# Designing a minibinder for a Nonomuraea AMP-binding enzyme domain

The target is an AMP-binding enzyme C-terminal domain-containing protein from Nonomuraea.

Target sequence: MVIQLTMRQAHGLPLPASPVDGIRIMALLPAGWHKDLAQATGAIVIRVRPDEPLTSAQVGERVREILASPEVDRWELVGCHRLVTRNAREDDR

Starting binder sequence: SPRNYVEPLLSFKKGLRRFVRNLIRRAERGGGSVLDEHEIFLENAVKDLEELEREMKEEGASEEALRLIREIIRMAKSFLRMVRRMKRQ

Folding the sequences together gives this model.
Amino acid sequence: MVIQLTMRQAHGLPLPASPVDGIRIMALLPAGWHKDLAQATGAIVIRVRPDEPLTSAQVGERVREILASPEVDRWELVGCHRLVTRNAREDDR
Amino acid sequence: SPRNYVEPLLSFKKGLRRFVRNLIRRAERGGGSVLDEHEIFLENAVKDLEELEREMKEEGASEEALRLIREIIRMAKSFLRMVRRMKRQ
Repeated sequence: MVIQLTMRQAHGLPLPASPVDGIRIMALLPAGWHKDLAQATGAIVIRVRPDEPLTSAQVGERVREILASPEVDRWELVGCHRLVTRNAREDDR
Repeated sequence: SPRNYVEPLLSFKKGLRRFVRNLIRRAERGGGSVLDEHEIFLENAVKDLEELEREMKEEGASEEALRLIREIIRMAKSFLRMVRRMKRQ
């Protein structure tokens, strides 16, 4: 199960203040989560695979707690959605 | 325990390469304002990567992570020089 996190600056400027905040946010996520920084400009988009069975709501709550950290608290979680994995070759069953 | 920066930095490095590749394609179709915006982004990225390196040192980040962020800083500076040259054409 992969969950896509979308974050935006609370007081957004036309240009993002720093793409480095995606790195800071990823470093604060639980170490057991596999994670990938999909977008660092404009909105920050991170895809995660938690190492335990969490719902998207539970993941969102954990991420909102992380975003309360002073170093990243200018970012708000605006999307937290499970990505549906499609089989690339369903005819091969 | 210390934060692991290696995975986040590798992901950022790939994104930075993609960002610059796409910038070159868009600038060839010819907007000077595209270059201005990307120059500002790269200037801010260099500054903030240097600040992140200091934070990583203070937190005791691994030598692998420190080597990687230094490489990314060099890349970002090289891209900034390239953008500035493109603006002068």

Every structure and binding outcome here is computed, not measured.

## The margins of the interface

Which label fits the binder substitutions R to K at position 18 and I to V at position 40: beneficial, detrimental or neutral?

Result: Roughly neutral, by prediction. Neither position 18 in helix 1 nor position 40 in helix 2 keeps a steady contact with the target, before or after. Both substitutions also preserve the side chain's character, which may explain their small effect. The starting design remains the running best.

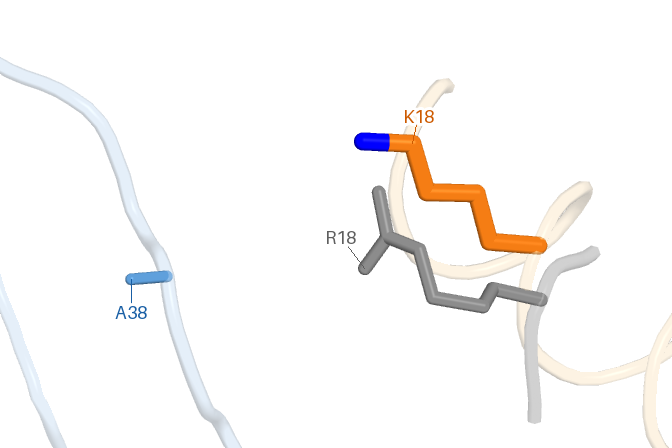
R to K at position 18 is shown with target A38, with the old side chain gray, the new one orange and the target blue. Throughout, dashed lines are the polar contacts of just the one model drawn; a bond that most other predictions lack is treated as absent in the text.

## Helix 1 and the target strand

If you try E to D at position 7 and F to D at position 12, what outcome do you anticipate?

Result: A large predicted decline. In the running best, binder E7 hydrogen-bonds to the backbone of target K35, and binder F12 rests against target I23 and L37. The mutant cannot be placed reliably on the target. A charge between those hydrophobic residues is a plausible cause, though the shorter reach of D7 could also matter.

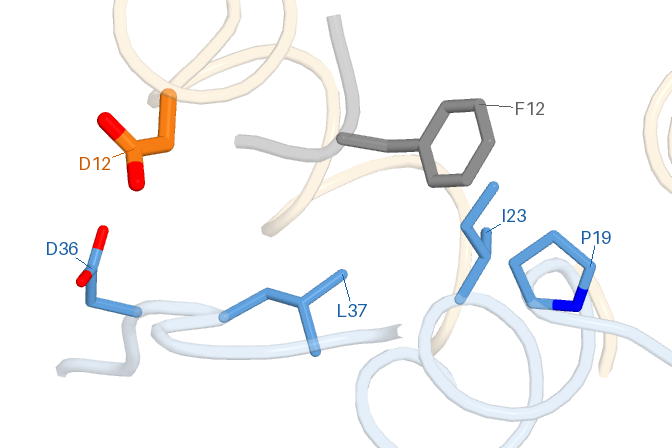
F to D at position 12 is overlaid on the earlier pose, with target P19, I23, D36 and L37.

What happens to binding with S to A at position 11, R to A at position 21 and E to R at position 28?

Result: Modelled binding gets weaker. Binder S11 hydrogen-bonds to target D36 and the backbone of L37. Alanine, which has no hydroxyl, gives up those bonds and leans on target M26, while binder E7 stops packing against target K35. Positions 21 and 28 make no lasting target contact, so position 11 is the likeliest cause.

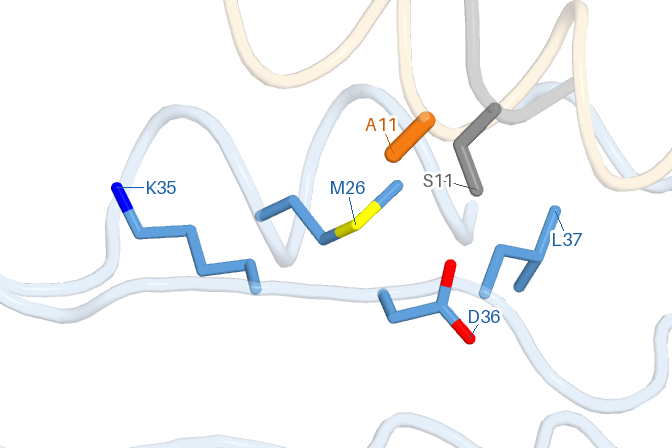
S to A at position 11 appears with target M26, K35, D36 and L37.

## Helix 2 and its neighbours

Does combining S to M at position 11, D to A at position 48 and E to M at position 55 reduce affinity?

Result: Yes, predicted affinity falls sharply. Besides S11, the mutant removes binder D48, which hydrogen-bonds to target S18, and binder E55, which forms a salt bridge with target R24. Nonpolar side chains cannot make such bonds, but no dependable complex emerges to show which loss matters most.

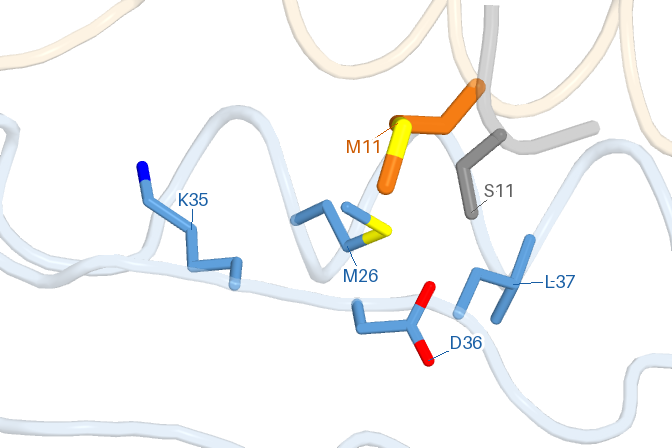
S to M at position 11 is drawn with target M26, K35, D36 and L37.

Were the binder to carry F to Y at position 41 and D to E at position 48, how would it fare against the running best?

Result: Likely better, according to the prediction. Binder Y41 lies against target P19 and T41, as phenylalanine does. Binder E48 keeps the hydrogen bond to target S18 and the contact with V20. Such similar contacts do not explain the gain. Both substitutions carry forward into the new running best.

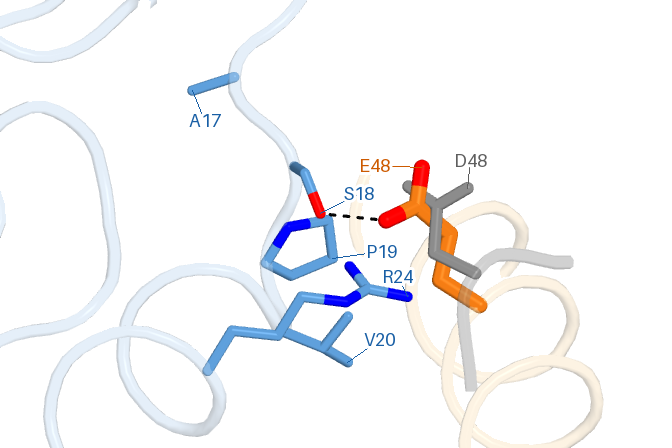
D to E at position 48 is shown with target S18, P19, V20 and R24.

How would you label E to L at position 7, Y to N at position 41 and A to G at position 45: beneficial, detrimental or neutral?

Result: Detrimental, as computed. Binder E7 now hydrogen-bonds to target H34 as well as the K35 backbone, and leucine keeps neither bond. Binder N41 only grazes target A17, giving up tyrosine's packing on P19 and T41. Position 45 brushes target P19 either way, although glycine may loosen helix 2.

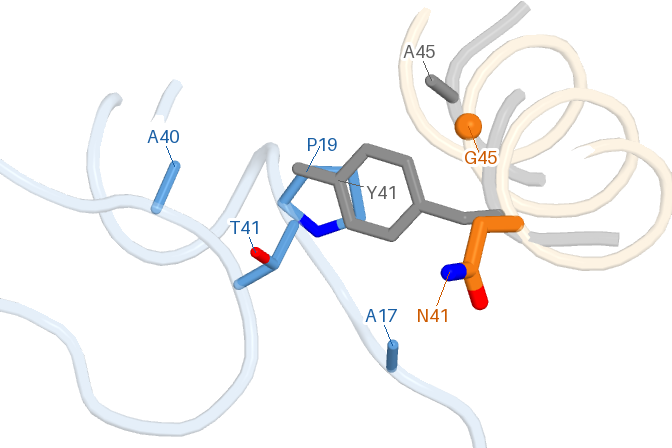
Y to N at position 41 and A to G at position 45 appear with target A17, P19, A40 and T41.

## Around the target helix

What would you expect from R to G at position 3, F to Y at position 19 and A to Q at position 45?

Result: A decline in predicted binding. R3, in the binder's opening loop, lies on target A27 and L28 and forms a salt bridge with E71. Glycine loses all of this, and binder E7 and S11 lose their packing on the target strand. Binder Y19 reaches target Q39 and binder Q45 skims target S18, P19 and V20, but these and other new contacts apparently do not compensate.

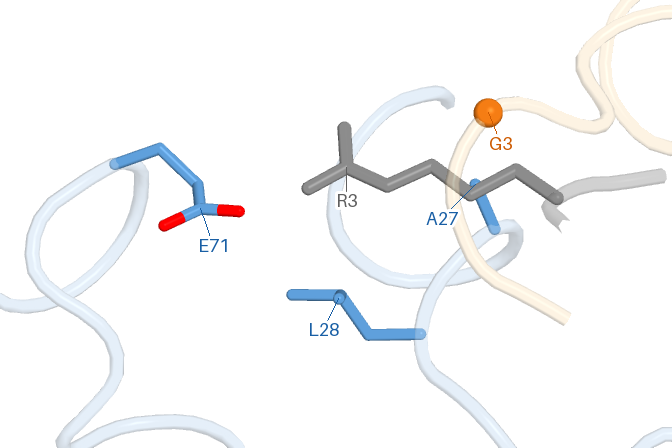
R to G at position 3 is drawn with target A27, L28 and E71.

What happens if we go with F to I at position 12 and F to Y at position 19?

Result: Computed binding gets much weaker. Binder I12 keeps target I23 and picks up P19, but no longer reaches L37. Position 19 has no steady contact. Binder R3 also loses target L28 and E71, and binder Y5 leaves target A27, suggesting that the binder sits differently without the ring at position 12.

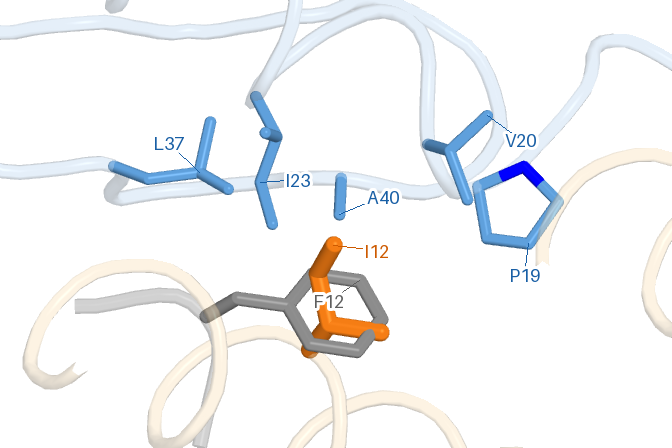
F to I at position 12 is shown with target P19, I23 and L37.

Do R to N at position 3, E to W at position 7 and R to L at position 18 lower affinity?

Result: Yes, affinity is predicted to decrease. The short, neutral N3 loses arginine's packing and salt bridge. Binder W7 holds on to target K35 but lacks the hydrogen bond to H34, and binder L18 gives up a faint contact with target A38. Any of these could contribute.

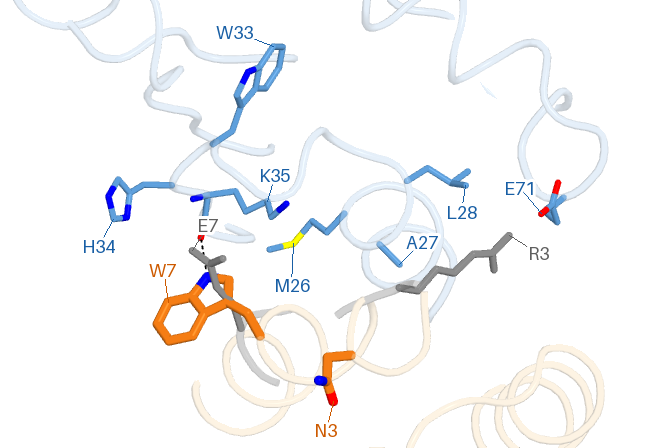
E to W at position 7 and R to N at position 3 appear with target A27, L28, H34, K35 and E71.

With R to Y at position 3, F to W at position 12 and E to N at position 55, how would the binder compare with the running best?

Result: Likely far worse, by prediction. The salt bridges from binder R3 to target E71 and from binder E55 to target R24 both disappear. Binder W12 still touches target I23 and L37 and adds P19, so the missing charge pairs are the more visible explanation, although the larger ring may also fit poorly.

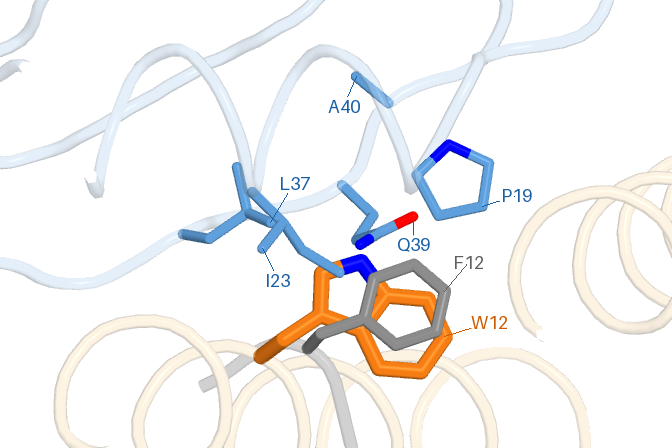
F to W at position 12 is drawn with target P19, I23 and L37.

Is a mutant with L to F at position 9, F to L at position 12 and A to L at position 45 beneficial, detrimental or neutral for binding?

Result: Strongly detrimental in the model. Binder F9 keeps target I23 and binder L45 settles on target P19, but binder L52 loses its contact with I23. Like isoleucine, L12 meets target P19 and I23 while missing L37. This suggests that spanning the target's helix and strand matters, though the added bulk at positions 9 and 45 may share the blame.

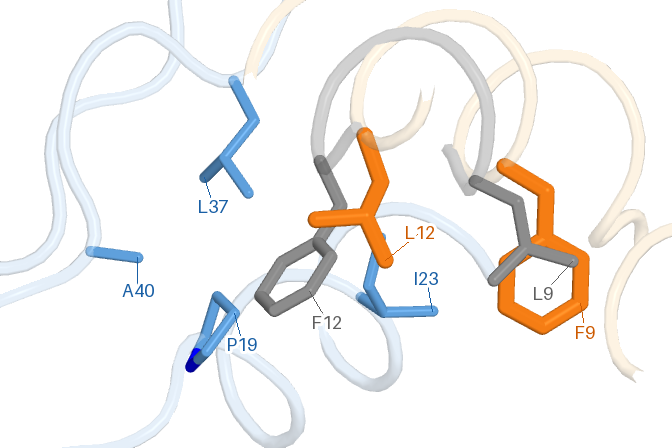
F to L at position 12 and L to F at position 9 are shown with target P19, I23, L37 and A40.

## The target strand and the adjoining loop

What outcome do you anticipate from E to H at position 7, R to M at position 18 and Y to F at position 41?

Result: A predicted decline. Binder H7 retains target K35 but not the hydrogen bond to H34. Binder M18 loses the light touch on target A38, and binder S11 no longer packs against target L37. Binder F41 keeps target P19 and T41, so the cost of removing the tyrosine hydroxyl, if any, is unclear.

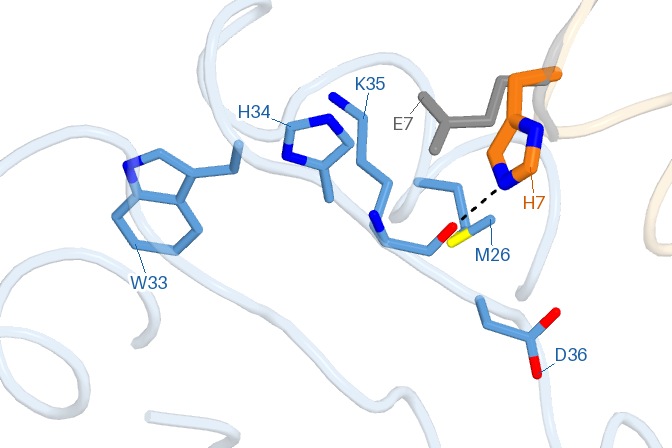
E to H at position 7 appears with target W33, H34, K35 and D36.

What becomes of binding with E to W at position 7, S to Y at position 11 and Y to L at position 41?

Result: It is predicted to weaken greatly. The mutant has no trustworthy bound arrangement, so its contacts are unknown. Binder S11 sits close to target D36 and L37, and tyrosine may be too large for that space. Replacing E7 and Y41 also puts their contacts at risk.

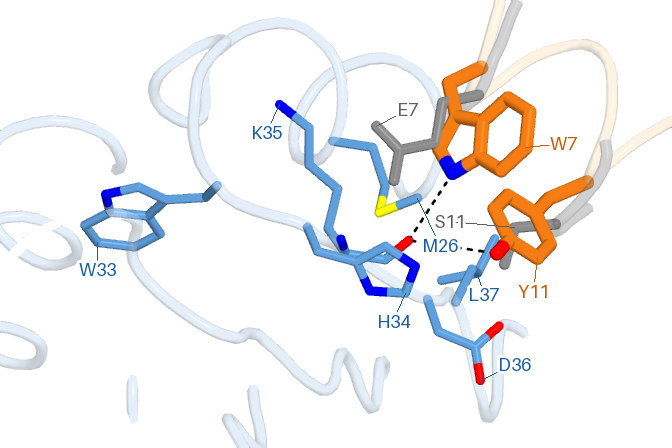
S to Y at position 11 and E to W at position 7 are drawn with target M26, H34, K35, D36 and L37.

Does pairing S to F at position 11 with L to V at position 49 reduce affinity?

Result: Yes, computed affinity drops steeply. Binder F11 loses serine's hydrogen bonds and only skims target D36 and L37, while the shorter V49 hardly reaches target V20. Binder E7 and Y41 lose packing on target K35 and T41, respectively. Mutants with M, Y or F at position 11 all fare far worse, consistent with limited room there.

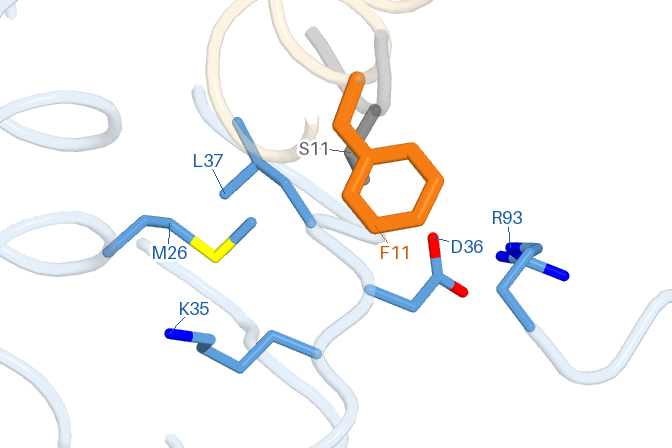
S to F at position 11 is shown with target M26, K35, D36 and L37.

Were the binder to carry N to D at position 4, F to Q at position 19 and F to R at position 79, how would it fare?

Result: Likely on par with the running best in predicted binding. Position 4 brushes target A27 before and after, binder Q19 just reaches target T41, and position 79 in helix 3 makes no steady target contact. These sites appear peripheral, and the substitutions are not kept.

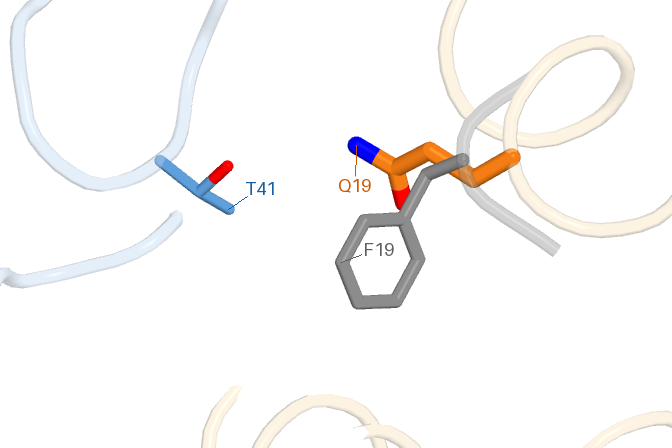
F to Q at position 19 appears with target T41.

Which label suits S to A at position 11, G to F at position 15 and E to R at position 28: beneficial, detrimental or neutral?

Result: Beneficial, by a large predicted margin. Binder G15 has no steady contact, whereas F15 lies across target L37, Q39 and A40. Binder A11 trades serine's hydrogen bonds for contact with target M26, and R28 stays out of the interface. Binder E7 gains a salt bridge with target K35, and binder R18 a hydrogen bond to the target L37 backbone, though binder R3 leaves target A27.

The same substitutions at positions 11 and 28 appear in an earlier mutant that fares worse. That points to F15 as the source of the gain, without proving it, because the two mutants differ elsewhere too. All three substitutions enter the running best.

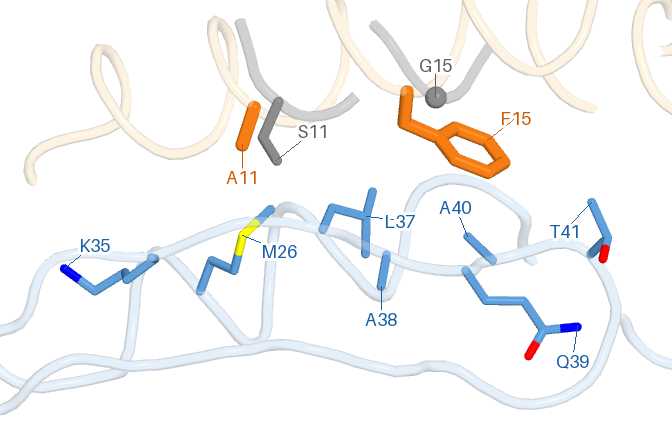
S to A at position 11 and G to F at position 15 are drawn with target M26, L37, Q39 and A40.

If you try Y to L at position 5, P to F at position 8 and F to L at position 15, what do you expect?

Result: A large decline in modelled binding. In the running best, binder Y5 rests on target A27, and the compact binder P8 nestles among target I23, M26 and A27. The mutant finds no convincing position on the target. F8 may crowd the target helix and the leucines may cover less surface than the rings they replace, but these effects cannot be separated.

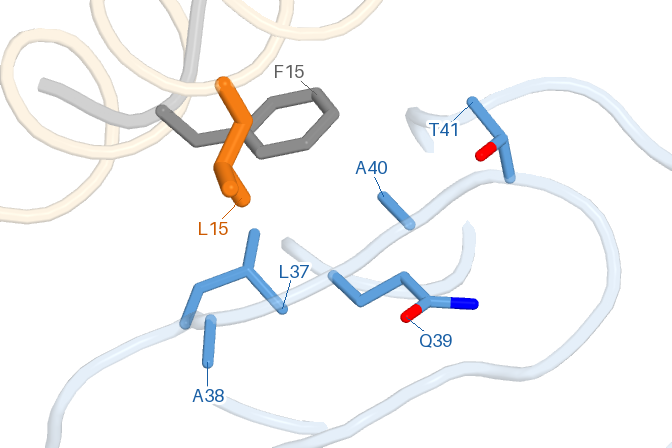
F to L at position 15 is shown with target L37, Q39 and A40.

## The whole interface

The best design overall carries S to A at position 11, G to F at position 15, E to R at position 28, F to Y at position 41 and D to E at position 48. It is predicted to bind far better than the starting design, with a confidently modelled interface.

Final binder sequence: SPRNYVEPLLAFKKFLRRFVRNLIRRARRGGGSVLDEHEIYLENAVKELEELEREMKEEGASEEALRLIREIIRMAKSFLRMVRRMKRQ

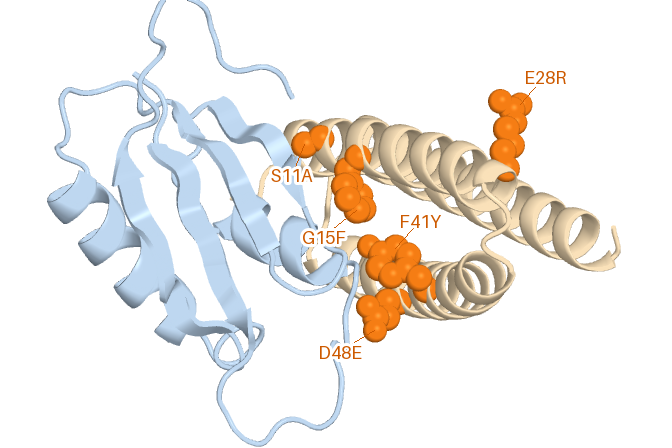
The final complex shows the target in pale blue and the binder in pale orange, with side chains that differ from the start as orange spheres.

Because every mutant combines substitutions, preferences at single positions are inferences. The predictions favor a hydrophobic face on binder helix 1: compact P8 against the target helix, F12 spanning target I23 and L37, and F15 over target L37, Q39 and A40. Position 11 suits a small residue, either serine or, alongside F15, alanine. On helix 2, they favor aromatic Y41 against target P19, A40 and T41, with leucines at positions 49 and 52 covering target V20 and I23.

Around this core, the predictions favor matched polar partners: binder R3 with target E71, binder E7 with target K35, binder E48 with target S18, and binder E55 with target R24. In the final model, binder K14 also pairs with target D36, and binder R18 bonds to the target L37 backbone. The predictions disfavor designs that put a bulky side chain at position 8 or 11, replace F12, or strip the charges from positions 3, 7, 48 and 55.